# An antibody against an AlpA family phage regulator

How do you grip a surface where carboxylates sit right beside hydrophobic side chains? Charged groups need partners to replace their water, while nonpolar ones need a close fit. That is the problem posed by our target, an AlpA family phage regulatory protein from Xanthomonadaceae.

The target sequence: MSSIPANNWALHSYPTDGSRTYPPDTMLRLNQVCEITGKKKSSLYKAIADGEFPEPKKIGKRAVAWSANVVFQWVAERPSAR

The starting antibody Fv: VH: QVQLQQSGPELVRPGASVKMSCKASGYTFTVFYMHWVKQRPGQALEWIGMILMLDGDATLNQKFRGKATLNVDKSSNTAYMQLSSLTSEDSAVYYCARRYSSKSYWGQGTTLTVSS VL: DIQMTQSPASLSASVGETVTITCRASENIDDNLTWYQQKQGKSPQLLVYNANKLAEGVPSRFSGSGSGTQFSLKINSLQPEDFGGYFCQHHEIGSITFGGGTKLEVK

Structure prediction before any mutation:
Amino acid sequence: MSSIPANNWALHSYPTDGSRTYPPDTMLRLNQVCEITGKKKSSLYKAIADGEFPEPKKIGKRAVAWSANVVFQWVAERPSAR
Amino acid sequence: QVQLQQSGPELVRPGASVKMSCKASGYTFTVFYMHWVKQRPGQALEWIGMILMLDGDATLNQKFRGKATLNVDKSSNTAYMQLSSLTSEDSAVYYCARRYSSKSYWGQGTTLTVSS
Amino acid sequence: DIQMTQSPASLSASVGETVTITCRASENIDDNLTWYQQKQGKSPQLLVYNANKLAEGVPSRFSGSGSGTQFSLKINSLQPEDFGGYFCQHHEIGSITFGGGTKLEVK
Repeated sequence: MSSIPANNWALHSYPTDGSRTYPPDTMLRLNQVCEITGKKKSSLYKAIADGEFPEPKKIGKRAVAWSANVVFQWVAERPSAR
Repeated sequence: QVQLQQSGPELVRPGASVKMSCKASGYTFTVFYMHWVKQRPGQALEWIGMILMLDGDATLNQKFRGKATLNVDKSSNTAYMQLSSLTSEDSAVYYCARRYSSKSYWGQGTTLTVSS
Repeated sequence: DIQMTQSPASLSASVGETVTITCRASENIDDNLTWYQQKQGKSPQLLVYNANKLAEGVPSRFSGSGSGTQFSLKINSLQPEDFGGYFCQHHEIGSITFGGGTKLEVK
């Protein structure tokens, strides 16, 4: 069957600067979400409380996580800075 | 501007089911939760649950498990709530709502009357 | 689950008076407490968020205070449009809890 050119893959994948791709179902913990969004922990919790960032799912009695799909969709949906 | 437009009033018989809607407009909504709230006449508000618009992931108040079912249709920016096995205790105004920054957005409410 | 106890359930006051409504949380919720006004037959309207921050367009005669487990909504110099329902709300991950509400009536 047809092959995908290698340079097309590079153009459609994450940057080579050390950034990662995550499968959509990957459950991300707080530190990962802070890294991806550029928010500090306190800013993230405030955004959640204000309804400006999605709530995590509970994955244990004292543990929460976000699906990667939700976090990256949030990033993609950010309005223009104006 | 963010707007939440709810479906019109419903008059139904006990034992039936009803499905009501809440259409969101004026914002990108897929990763934000829509909340559903019940208020019987003259009584306090009760939180029913919430649903993530992106993937339909829902969390319900335990009190409403088996009573309420939440769904979304992303293509129409609409959240749905179905109530089953209706009794007179389900007669209430039902709101959809969400918070954003220093603002809060509520639909106008859907009145449900369950009557023999 | 965290429970919110609101008092009083009913309050009579005259235009020009100052009133205070309280909410108590069953455990520490820091400043994660919201106040709403609700007129008869209408949707709730946001008054105060994060315990003490006024929402957009809310008159300065409204003020919220408190943290931890004890919270108050104060309305200075009541106006005719201030009579109606008031309730507090707490939002934690995966749950919302409402206070029982206060009906503020003209004396």

H: and L: mark the antibody's heavy and light chains, each numbered sequentially; unprefixed residues belong to the target. Every structure and binding outcome here comes from computer models, with nothing measured. We compare each variant with the baseline, the best design so far.

## The Trp74 patch and the Asp50 turn

We begin with lysine in place of H:Phe32, which lies against Gly51, Glu52, Phe53 and Trp74, and valine in place of H:Leu54, which meets Asn69, Val70 and Gln73. With these changes, the binder may well hold the target about as avidly as before. Both new residues only graze it, but new backbone hydrogen bonds to Glu77 perhaps compensate. We keep neither change.

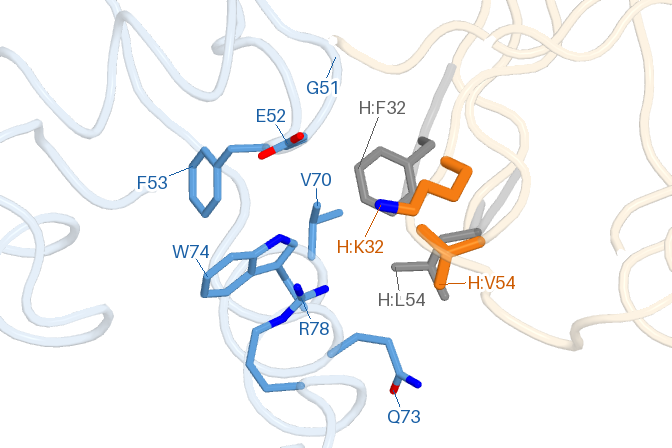
Lysine at H:32 and valine at H:54 near Glu52, Val70 and Trp74, with old side chains gray, new ones orange and target residues blue. Each close-up shows one of several predicted models, with close polar atoms joined by dashes; the text goes by what most predictions agree on, which may be fewer bonds.

Next come leucine in place of H:Ser101, which hydrogen-bonds to Glu52 and the Asp50 backbone, and asparagine in place of L:Ile93, which rests on Pro56. The predicted affinity trails the baseline's. The model finds no reliable pose, so we cannot say which change is responsible.

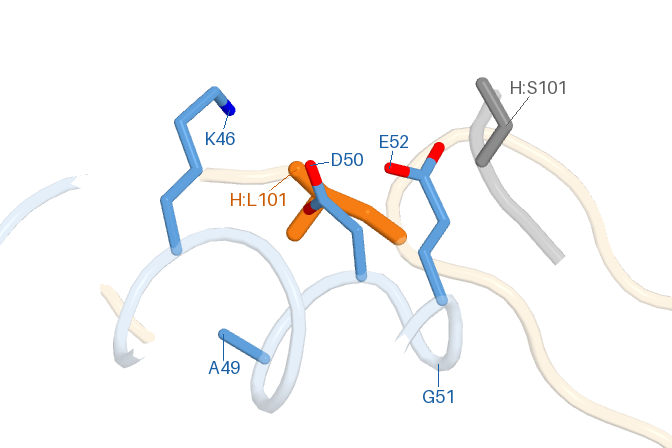
Leucine at H:101, overlaid on the earlier pose, near Asp50 and Glu52.

Now take glycine in place of that same H:Ser101, alone. This variant is predicted to be a better binder and becomes the baseline. The side-chain bond to Glu52 goes, while the backbone bond to Asp50 stays. Glycine's small size or flexibility may help the loop settle against the target.

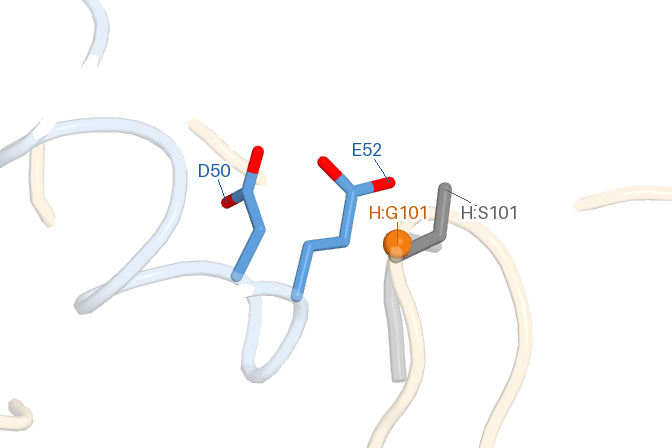
Glycine at H:101 beside Asp50 and Glu52.

## Around Glu55 and Lys57

Consider tryptophan in place of H:Tyr33, which covers Pro54 and Glu55 and bonds to the Glu55 backbone, with arginine in place of L:His91, which bonds to Glu55 and the Ala49 backbone. According to the prediction, this variant binds worse. Arginine forms a salt bridge with Glu55, but these positions lose Pro54 and Ala49, and H:Arg99 loses its bridge to Asp50. One new ion pair apparently cannot repay that.

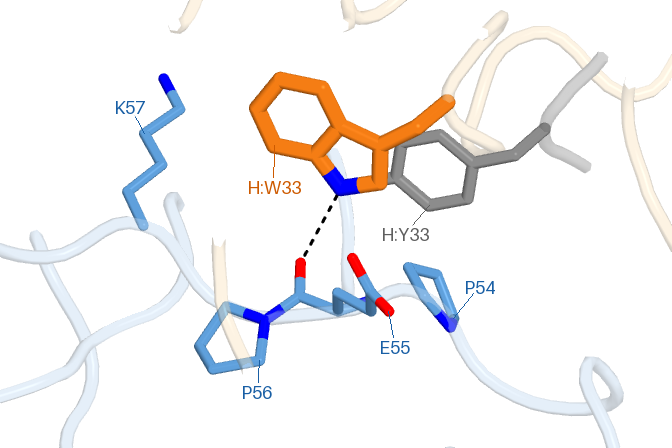
Tryptophan at H:33 beside Pro54, Glu55 and Lys57.

We turn to serine in place of H:Asp57, which brushes Lys57, and phenylalanine in place of H:Lys103, which has no lasting contact. The binder may well hold the target far less avidly, and no dependable pose emerges. The old contacts are too sparse to explain this.

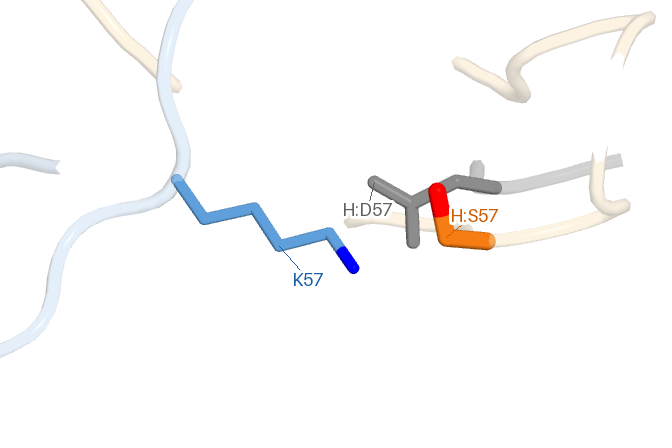
Serine at H:57 near Lys57.

What about tryptophan in place of H:Tyr33 by itself, on Pro54 and Glu55? The computed affinity falls below the baseline's. Tryptophan merely skims Glu55, without the backbone bond, suggesting that the larger ring fits this spot less well.

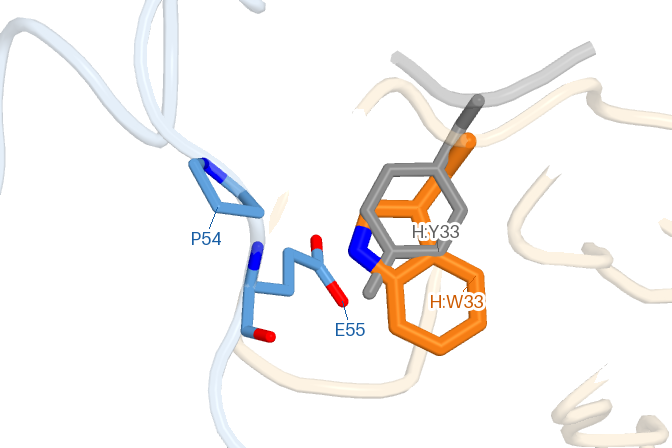
Tryptophan at H:33 near Pro54 and Glu55.

Then we have tyrosine in place of H:Phe32 and phenylalanine in place of H:Lys103; neither old residue steadily touches the target in this baseline. The variant is predicted to be a far worse binder, with no trustworthy pose. Both variants with H:Phe103 fare badly, perhaps through altered loop shape or lost positive charge, but that change is never tested alone.

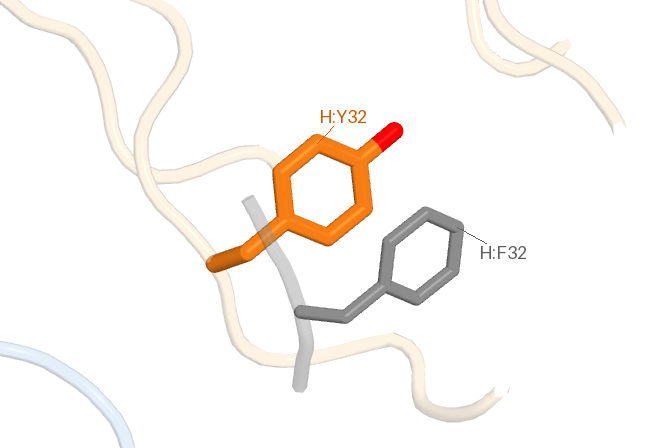
Tyrosine at H:32, with no target residue close enough to draw.

## Asp50, Glu52 and Glu77

On the light chain, we put arginine in place of L:Asn50, which lightly touches Lys46 and Asp50. The prediction has it binding much like the baseline, which stands. Arginine bridges to Asp50 while H:Arg99 loses its own bridge, so we seem only to have swapped partners.

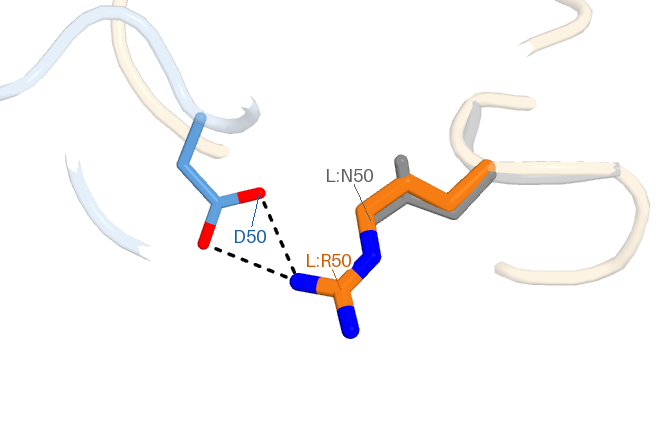
Arginine at L:50 beside Asp50, with the earlier binder overlaid on the new pose.

Next, serine goes in place of H:Phe29, which leans on Glu77, and lysine in place of H:Tyr100, which leans on Glu52. The binder may well hold the target more avidly, and both changes enter the baseline. Serine hydrogen-bonds to Glu77, lysine hovers by Asp50, Gly51 and Glu52, and the H:Gly101 backbone gains a bond to Glu52. Polar groups plausibly suit these carboxylates better than rings do, though we cannot divide the credit.

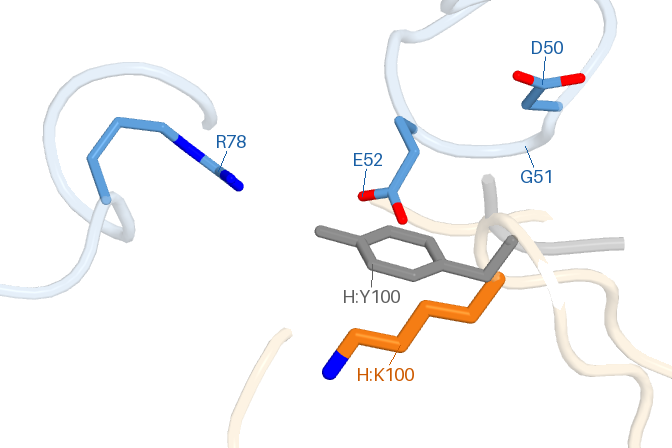
Lysine at H:100 near Asp50, Gly51 and Glu52.

Now try lysine in place of H:Arg99, which packs against Asp50 and Gly51 and forms a salt bridge with Asp50. The modelled affinity trails the baseline's. Lysine keeps the charge but loses the bridge; arginine's longer reach and broad guanidinium group probably matter.

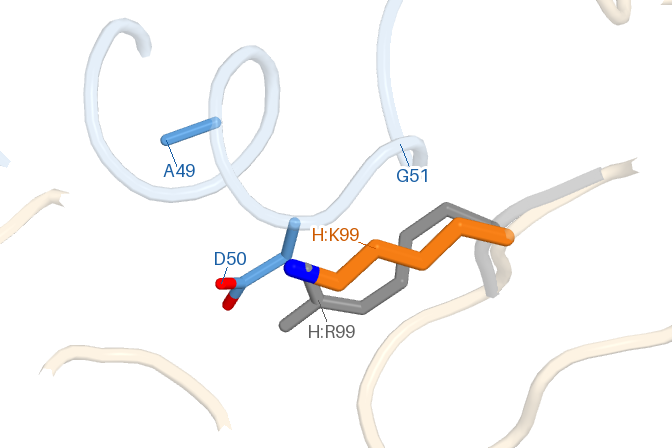
Lysine at H:99 near Ala49, Asp50 and Gly51.

We then place tyrosine at H:Thr28, which grazes Glu77, and glycine at H:Ser29, which hydrogen-bonds to it. This variant is predicted to be a better binder, and the pair joins the baseline. Yet tyrosine makes no steady contact, and glycine scarcely reaches Glu77. The contacts do not explain the gain; loop shape might.

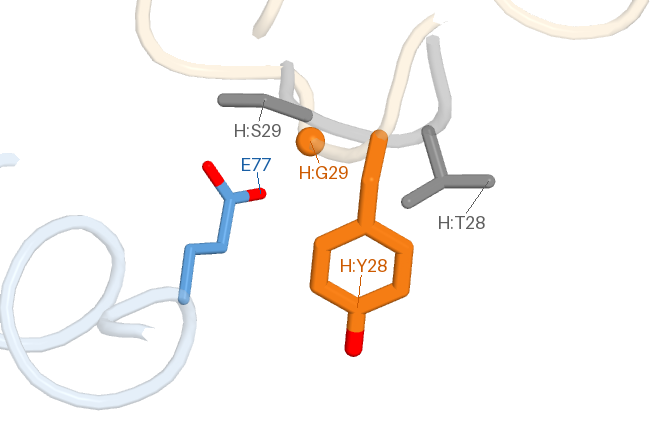
Tyrosine at H:28 and glycine at H:29 near Glu77.

Take serine in place of H:Gly29, at the edge of Glu77, with phenylalanine in place of H:Lys100, loosely beside Asp50, Gly51 and Glu52. According to the prediction, this variant binds far worse. Serine regains its bond and phenylalanine lies on Glu52, but H:Asp57 loses a bridge to Lys57, and L:His91 loses its packing on Ile48 and Ala49. Since an earlier baseline carried this serine, suspicion leans toward trading a positive charge for a ring beside carboxylates.

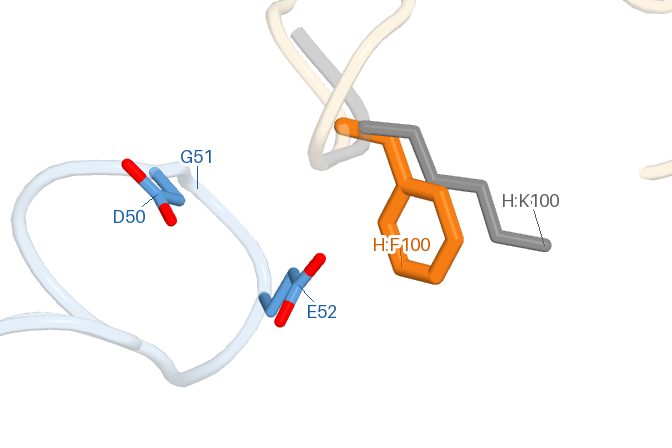
Phenylalanine at H:100 near Asp50, Gly51 and Glu52.

## Across the heavy-chain loops

Here we have aspartate in place of H:Tyr33, on Pro54 and Glu55, and phenylalanine in place of H:Leu52, on Val70. The binder may well hold the target far less avidly, and the model cannot place it with confidence. Repulsion from Glu55 and crowding at Val70 are both possible causes.

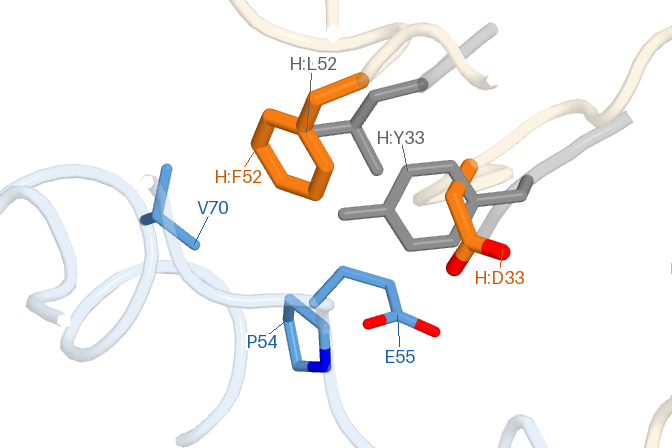
Aspartate at H:33 and phenylalanine at H:52 near Pro54, Glu55 and Val70.

The next variant has arginine in place of H:Tyr28, which lacks a steady contact, and lysine in place of H:Tyr33, again on Pro54 and Glu55. Its predicted affinity lies far below the baseline's. Arginine finds no lasting partner, and lysine hardly meets Glu55. Opposite charge seems a poor substitute for tyrosine's packing and backbone bond, although either change could contribute.

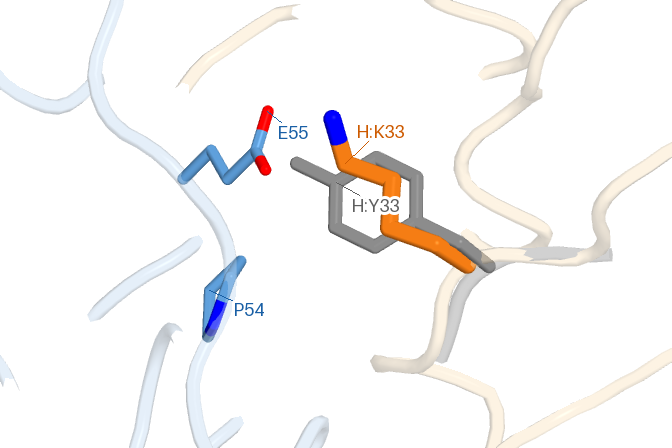
Lysine at H:33 near Pro54 and Glu55.

Now lysine goes in place of both H:Arg99, the salt-bridge partner of Asp50, and H:Gly101, whose backbone bonds to Asp50 and Glu52. The variant is predicted to be a worse binder. H:Lys99 reaches the Ala49 backbone and H:Lys101 keeps the Asp50 bond, but the bridge and the Glu52 bond disappear. The change at H:99 was unfavorable alone, so it may account for this.

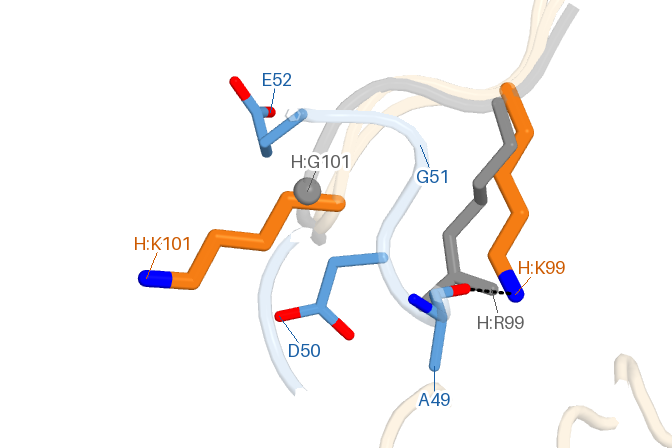
Lysines at H:99 and H:101 near Ala49, Asp50 and Glu52.

Consider alanine in place of H:Thr30, which bonds to Glu77 through both side chain and backbone. The prediction shows binding about equal to the baseline's, so threonine stays. The backbone bond survives, and H:Tyr28 and H:Val31 gain packing on Glu77, suggesting that the hydroxyl is dispensable.

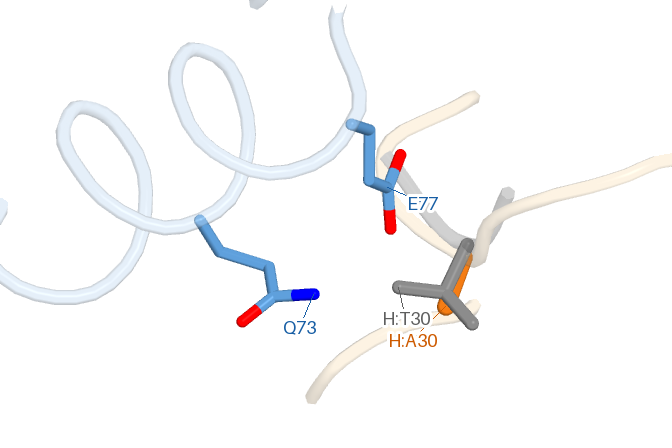
Alanine at H:30 near Gln73 and Glu77.

We also put proline in place of H:Gly101, with its backbone bonds to Asp50 and Glu52. The binder may well hold the target far less avidly. Proline packs against both residues but makes neither bond, and the H:Arg99 bridge goes, though H:Lys100 gains one to Glu52. The likely reason is that proline has no amide hydrogen to donate and stiffens the loop.

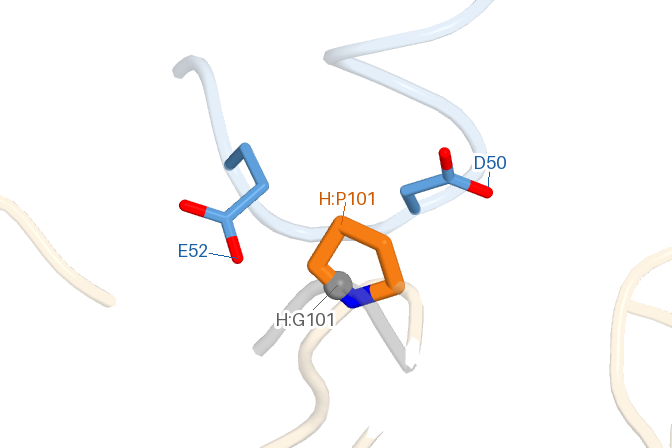
Proline at H:101 beside Asp50 and Glu52.

## The interface as a whole

The best design carries H:Tyr28, H:Gly29, H:Lys100 and H:Gly101. It is predicted to bind far better than the starting antibody, with a confidently modelled interface.

Its sequence: VH: QVQLQQSGPELVRPGASVKMSCKASGYYGTVFYMHWVKQRPGQALEWIGMILMLDGDATLNQKFRGKATLNVDKSSNTAYMQLSSLTSEDSAVYYCARRKGSKSYWGQGTTLTVSS VL: DIQMTQSPASLSASVGETVTITCRASENIDDNLTWYQQKQGKSPQLLVYNANKLAEGVPSRFSGSGSGTQFSLKINSLQPEDFGGYFCQHHEIGSITFGGGTKLEVK

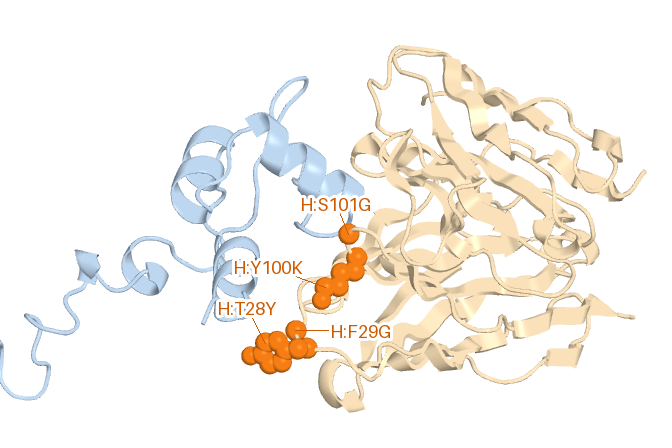
The final complex, with the target pale blue, the binder pale orange and side chains that differ from the start as orange spheres.

So what does this target want? At Asp50 and Glu52, the predictions favor arginine at H:99 for the salt bridge and glycine at H:101 for backbone hydrogen bonds. Lysine at H:100 also appears helpful, though only tested alongside other changes. At Pro54 and Glu55, they favor tyrosine at H:33, supported by L:His91 and the L:Gly94 backbone. At Glu77, backbone bonds from H:30 and H:31 seem to matter more than a hydroxyl.

Around these, the model has nonpolar H:Val31, H:Leu52, H:Leu54 and L:Ile93 covering Trp74, Val70, Ile48 and Pro56, while H:Asp57 and L:Asp31 pair with Lys57 and Lys46.

The predictions argue against proline at H:101, lysine at H:99 and tryptophan at H:33. Less certainly, they disfavor charges at H:33 and phenylalanine at H:100 or H:103. Above all, they suggest that a new salt bridge is worth little if it costs contacts you already have.